# Reshaping a minibinder against Si:dkey-33c12.4

How can a binder cover hydrophobic side chains while accommodating the charges beside them? This site on Si:dkey-33c12.4, a protein from Percomorphaceae, poses that problem: its helices mix aromatic and aliphatic residues with lysines and arginines. Every structure and outcome described here was computed, and none comes from a binding measurement.

Target sequence, possibly a single domain: VIQLDEAFVNMGNRLAASGQYEKAVKCFTEAIKFNPKEFKLFGNRSLCFERLQQYESALTDADVALSMEPNWIKGLFRKGKALCGLKRYYEASLIYKEVLRLESTKKTKV

Starting 70-residue minibinder: MSRRERSREIRLFLEMLRLEYRALQIIGKYEEEEDDDTVQFEAGELAEILELIEEYEEEMEEEEARRRRR

The predicted pose of the binder on its target:
């Protein structure tokens, strides 16, 4: 039996995969109500907002996700994309460099 | 915007695109290896970034060629 929060996440992912980003945002917003500490949901909504060209909302959600999981590589990428949409290219470059730095340190860890 | 300012802006944007391309390659590797609850990237996004990189690299080469003809 699928929990309601899982159902909203699954539906949101399917809607985003089909390009229905406005509907996907609604699904992830519902999922967040059930799981407000799950940082990945904010990352999902950030991607959808970015695709809708709602870059300030995308940035806000990426920052929320990173406040919970600062080294989350996908979250950093979401922030970079939002910054790029806002034409804040230098800041986006810094974020993408952080993704590269974190990947490099993962390769050296046991 | 002066030619020097435009050139610097293009270089900044191009550097950002190259970093974006590398970062997305990293994410793509994880999406192929791990199933998670995040929205997956579209298959063509890397190609779109690469096309932009090539476009702006051509613009920089053309600008440099024009400067050499003076």
């Amino acid at each position: 039996v699928i929990q309601l929060d899982e159902a909203f996440v699954n539906m949101g992912n399917r809607l985003a995969a089909s390009g229905q980003y406005e509907k996907a945002v609604k699904c992830f917003t519902e999922a967040i109500k059930f799981n407000p500490k799950e940082f990945k949901l904010f990352g999902n909504r950030s991607l959808c907002f970015e695709r809708l060209q709602q870059y300030e909302s995308a940035l806000t959600d990426a920052d929320v996700a990173l406040s919970m999981e600062p080294n989350w590589i996908k979250g950093l990428f979401r922030k970079g994309k939002a910054l790029c949409g806002l034409k804040r290219y230098y800041e986006a470059s810094l974020i993408y460099k952080e993704v590269l730095r974190l990947e490099s340190t993962k390769k050296t860890k046991v | 915007m002066s030619r020097r300012e435009r050139s610097r802006e293009i270089r900044l944007f191009l550097e950002m695109l190259r970093l974006e391309y590398r970062a997305l390659q990293i994410i793509g590797k994880y999406e192929e290896e791990e199933d998670d609850d995040t929205v997956q990237f579209e298959a063509g996004e890397l190609a779109e970034i690469l096309e932009l990189i090539e476009e702006y690299e051509e613009e920089m080469e053309e600008e440099e060629a024009r400067r050499r003809r003076r």

The binder met the target mainly through its first helix and the following loop. Each mutant was made from, and compared with, the best design so far, called the working design. Residues belong to the binder unless marked as the target's.

1. M16A/V39I/Y56V altered a methionine lying against target C84, Y89, A92 and Y96, a loop valine among target A16, F28, N44 and L47, and a second-helix tyrosine without lasting contact. The result was a predicted gain, and the swaps were kept. Binder A16 made a backbone hydrogen bond with target S93. I39 retained the valine's neighbours, perhaps filling that hydrophobic pocket better, though no swap was tested alone.

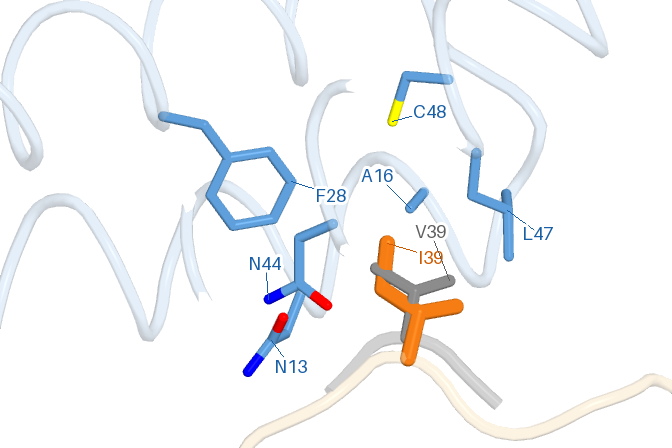
V39I among target A16, F28, N44 and L47, with the old side chain gray, the new one orange and target residues blue. These views use one predicted model apiece and draw its polar contacts as dashes; the discussion ignores those that don't recur across predictions.

2. In F13K/F41Y, the first phenylalanine had touched target Y89, while the second had no regular partner. This mutant came out ahead in the prediction and became the working design. K13 still touched target Y89, and Y41 reached target L47, F77 and R78, hydrogen bonding to the arginine. A ring with a polar tip plausibly suited this mixed patch.

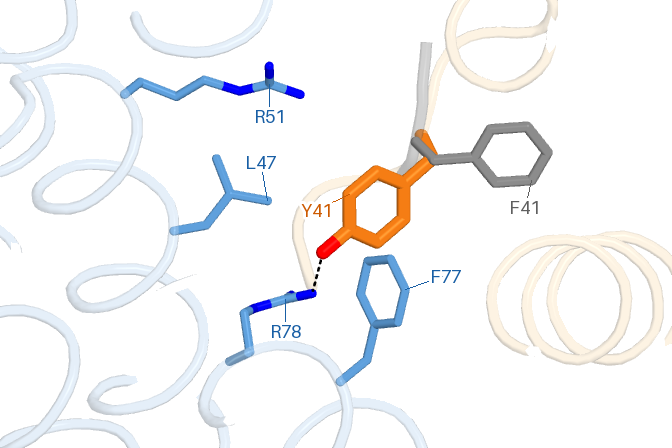
F41Y beside target L47, R51, F77 and R78.

3. A16I/I26G/E31I changed A16, now beside target Y89, I26 against target L100 and E103, and E31, salt-bridged to target K74. The swaps were expected to reduce affinity sharply. I16 touched target Y89 and S93, but E9 and K13 left that tyrosine. Glycine gave up most of I26's contact and may have loosened the helix, while I31 met target I73 and K106 without replacing the charge pair.

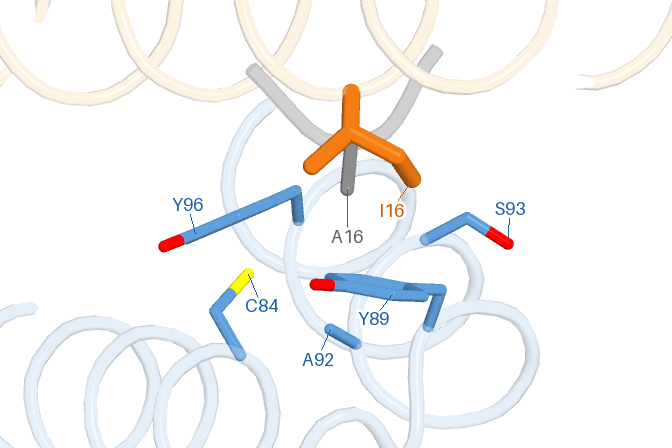
A16I near target C84, Y89, S93 and Y96.

4. E20F/R22T/T38V replaced E20, salt-bridged to target K81, R22 against target L100, and T38, hydrogen bonded to target K74. A large predicted loss followed. F20 and V38 kept their nonpolar contacts but lost those polar links, and T22 only grazed target L100. Hydrophobic contact was probably a poor substitute for partnering the lysines.

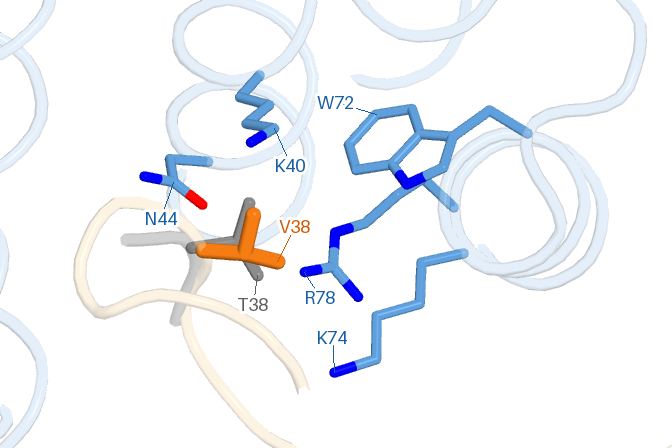
T38V near target K40, W72 and K74.

5. I26Y/E31Q revisited the isoleucine on target L100 and E103 and the glutamate paired with target K74. Predicted affinity hardly moved, so the working design stayed. Y26 lay against target I73, V99 and E103, and Q31 hydrogen bonded to target K74. These contacts may have offset losing the salt bridge and Y30's hydrogen bond to target E103.

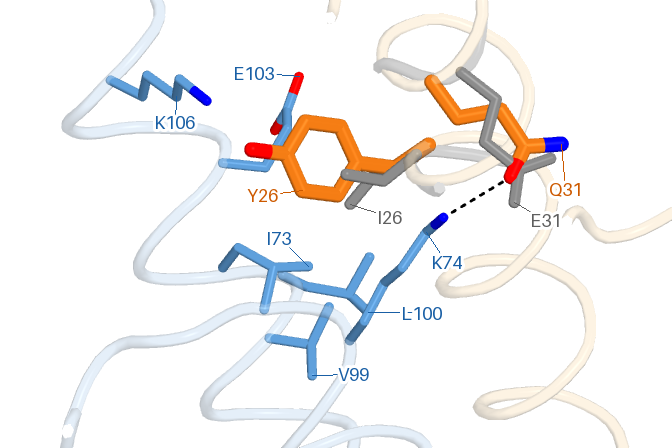
I26Y/E31Q with target I73, K74, V99, L100 and E103.

6. L24H/Y30M exchanged a leucine touching target F77 and a tyrosine that touched target I73 and hydrogen bonded to target E103 and K106. The pair was expected to hurt badly. No reliable binding arrangement emerged, so contacts cannot explain the result, although polar histidine might have suited the leucine's place poorly.

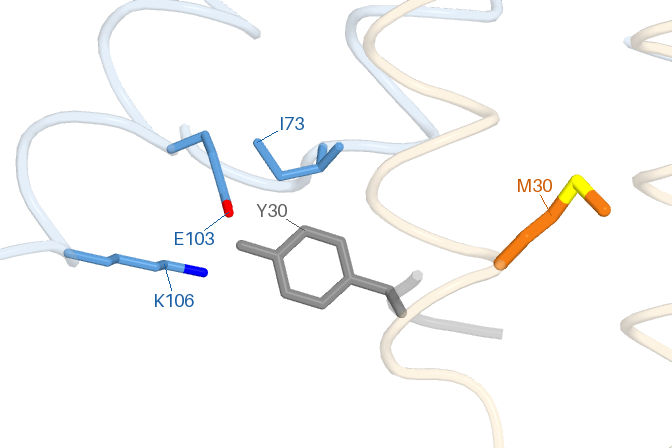
Y30M laid onto the earlier design's pose, beside target I73, E103 and K106.

7. A16M/I39F enlarged the alanine beside target Y89 and the isoleucine in the pocket around target F28. The mutant came out behind in the prediction. M16 recovered its original contacts, but F39 made no lasting ones, and Y41 left target F77. The phenyl ring was probably too bulky for the pocket.

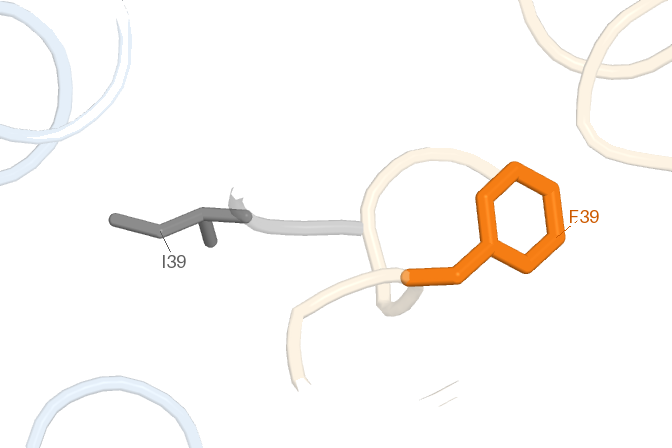
I39F with the old binder laid onto the new pose and no target residue near enough to draw.

8. A16Y/L19S changed the same alanine beside target Y89 and a leucine spanning target S93, Y96 and K97. The predicted loss was large. Y16 reached target C84, Y89 and S93, while E9 and K13 again lost target Y89. S19 retained only target Y96. Crowding at 16 and reduced hydrophobic cover at 19 could both have contributed.

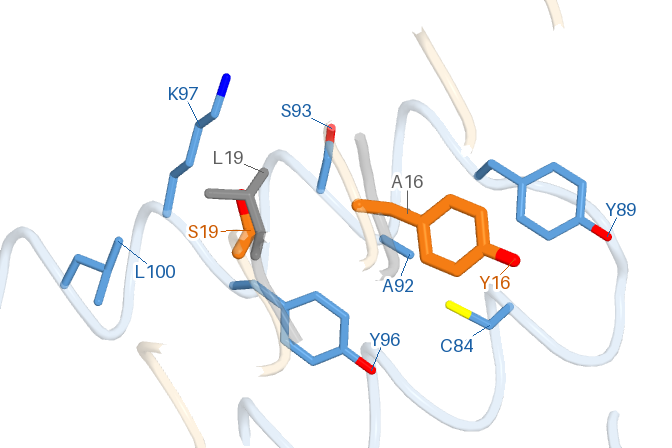
A16Y/L19S facing target C84, Y89, S93, Y96 and K97.

9. E9A/D36S/T38S shortened E9 on target Y89, D36, salt-bridged to target K74, and T38, which hydrogen bonded to that lysine and touched target K40 and W72. The prediction was essentially level, and the swaps were dropped. A9 and S36 made little contact, but S38 preserved the hydrogen bond. Gains elsewhere, including an I39 backbone bond to target R78, may have compensated.

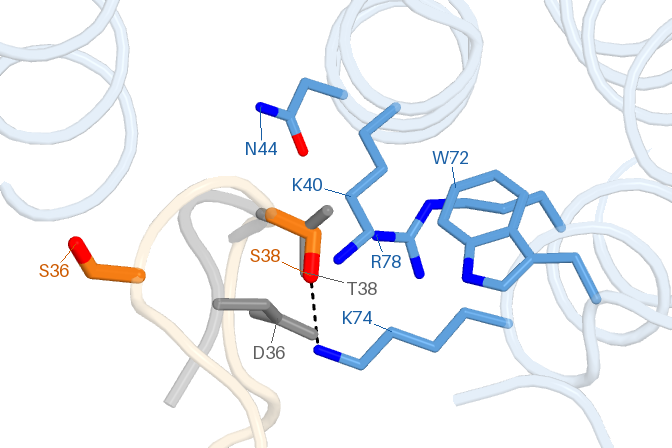
D36S/T38S near target K40, W72, K74 and R78.

10. E31Q/A43P altered the glutamate paired with target K74 and an alanine at the start of the second helix that had no steady partner. Together they were expected to enhance affinity, and both were carried forward. Q31 hydrogen bonded to target K74, and I39 gained backbone bonds to target K74 and R78. P43 stayed clear of the target but may have steadied the adjoining loop; its share was not isolated.

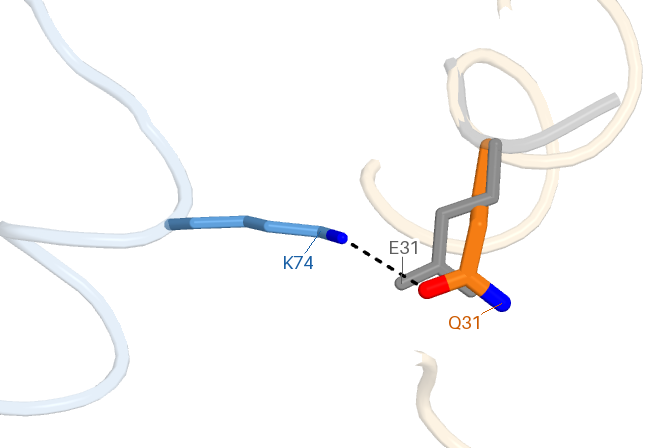
E31Q beside target K74.

11. E15D/E42R shortened a glutamate salt-bridged to target K97 and reversed the charge of another without steady contact. Predicted binding stayed about the same, and neither swap was kept. D15 merely brushed target S93, and R42 found no partner, suggesting that this salt bridge contributed little.

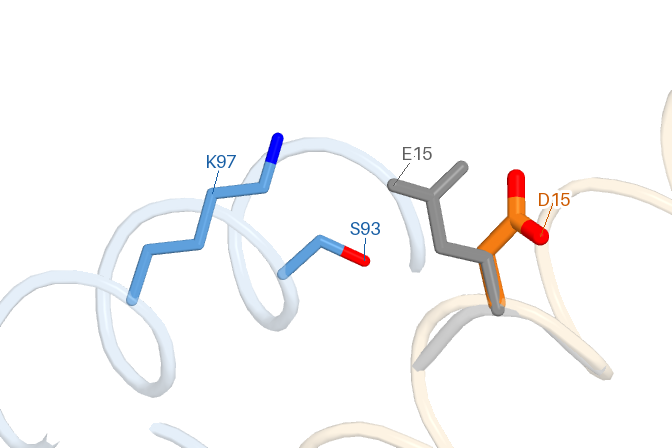
E15D near target S93 and K97.

12. R22W/Y41E replaced the arginine on target L100 and the tyrosine that touched target L47, K74 and F77 and hydrogen bonded to target R78. These swaps were expected to hurt. W22 scarcely reached the leucine. E41 formed a salt bridge with target R78, but the ring's contacts vanished, as did the polar links from Q31 and D36 to target K74. Charge pairing apparently could not repay those losses.

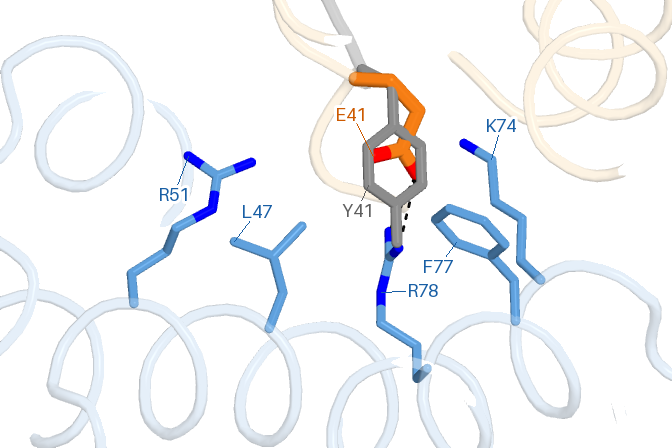
Y41E among target L47, K74, F77 and R78.

13. K13Q/E20V changed the lysine on target Y89 and a glutamate that lay against target F77, salt-bridged target K81 and hydrogen bonded to target Y96. The mutant finished far behind in the prediction. Q13 kept its neighbour, whereas V20 touched both target rings but made neither polar link, making it the likelier cause.

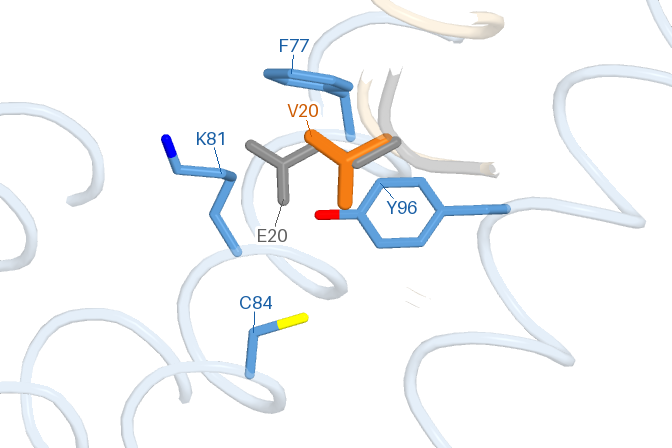
E20V with target F77, K81, C84 and Y96.

14. K13Q/Y30I again changed the lysine on target Y89, now alongside a tyrosine contacting target I73, E103 and V110. Little change was predicted, and the working design stood. Q13 held target Y89, while I30 kept only target I73, so the tyrosine's hydrogen bond to target E103 seemed dispensable. Tolerance of K13Q here also pointed to E20V as the previous mutant's problem.

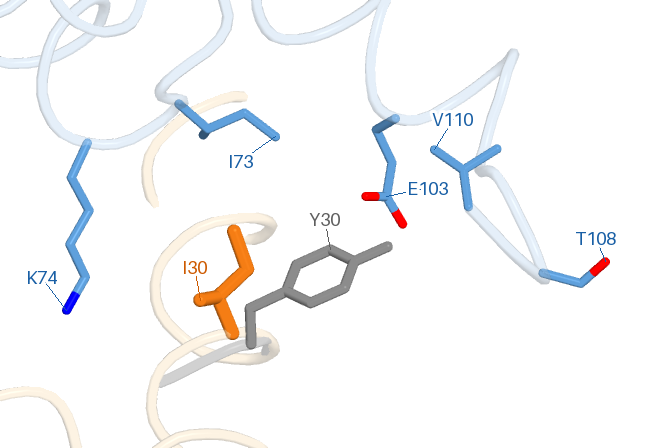
Y30I near target I73, E103 and V110.

15. I27V/K29R/D37G involved I27 against target I73, K74 and F77, K29 paired with target E103, and D37, backbone-bonded to target N13. The set was neutral in the prediction and was not adopted. V27 lost target I73, R29 kept the salt bridge while nearing the target's positive K107, and G37 retained the backbone bond. Preserving most of their contacts probably limited the effect.

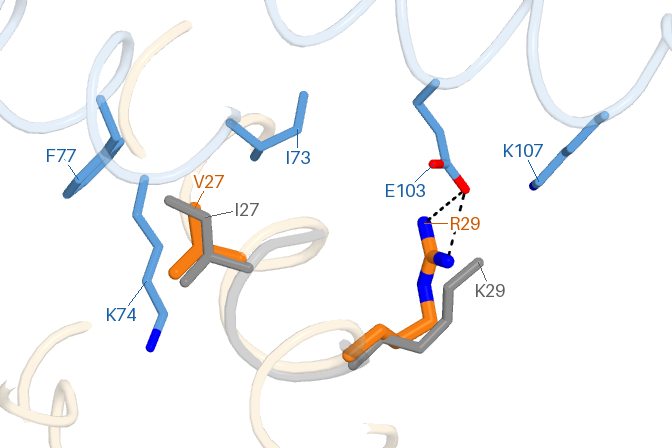
I27V/K29R with target I73, K74, F77, E103 and K107.

16. A23L/I26N/Y41Q altered A23 against target F77 and V99, I26 on target L100 and E103, and Y41 beside target L47, K74, F77 and R78. Affinity was expected to fall steeply. L23 added target Y96 and L100, and N26 hydrogen bonded to target E103, but Q41 had no lasting partner. Lost hydrophobic contact, crowding at 23, or both may have been responsible.

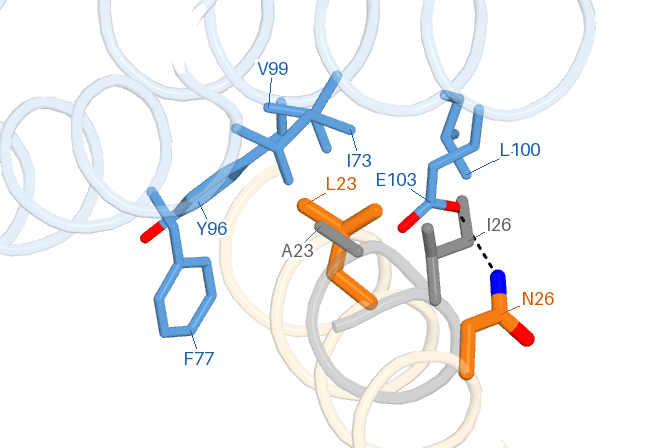
A23L/I26N facing target F77, Y96, V99, L100 and E103.

The best design was mutant 10, carrying F13K/M16A/E31Q/V39I/F41Y/A43P/Y56V. It came out far ahead of the start in the prediction, with a confidently modelled interface.

Final sequence: MSRRERSREIRLKLEALRLEYRALQIIGKYQEEEDDDTIQYEPGELAEILELIEEVEEEMEEEEARRRRR

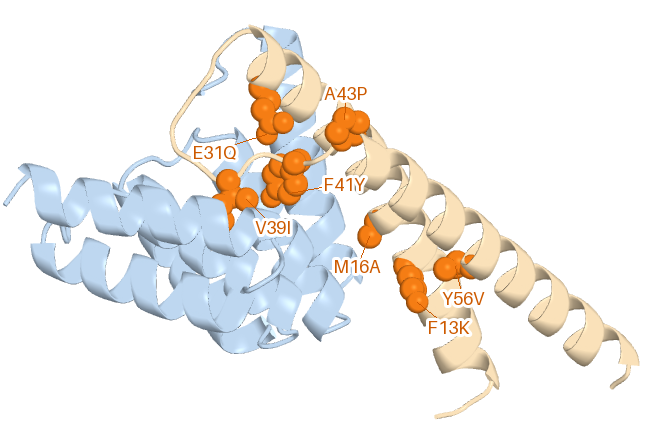
The final complex, with the target pale blue, the binder pale orange and side chains that differ from the start as orange spheres.

For this target, the predictions favored a helix presenting hydrophobic L19, A23, L24, I26 and I27 to the surface around target F77, Y96 and L100. Beside that strip they favored a small residue at binder position 16 and glutamate at 20, partnering target K81 and Y96. In the loop, they preferred isoleucine at 39 for the pocket around target F28 and tyrosine at 41, joining ring contact with a hydrogen bond to target R78. Hydrogen-bonding residues at 31 and 38 suited target K74, and proline at 43 accompanied a predicted gain.

Binder positions 9, 15, 36, 37 and 42 tolerated the swaps tried. Because swaps came in groups, the cautions remain inferences: the predictions disfavored bulk at 16, phenylalanine at 39, nonpolar replacements for E20, small or polar substitutes such as serine at 19 and glycine or asparagine at 26, and removal of the ring at 41.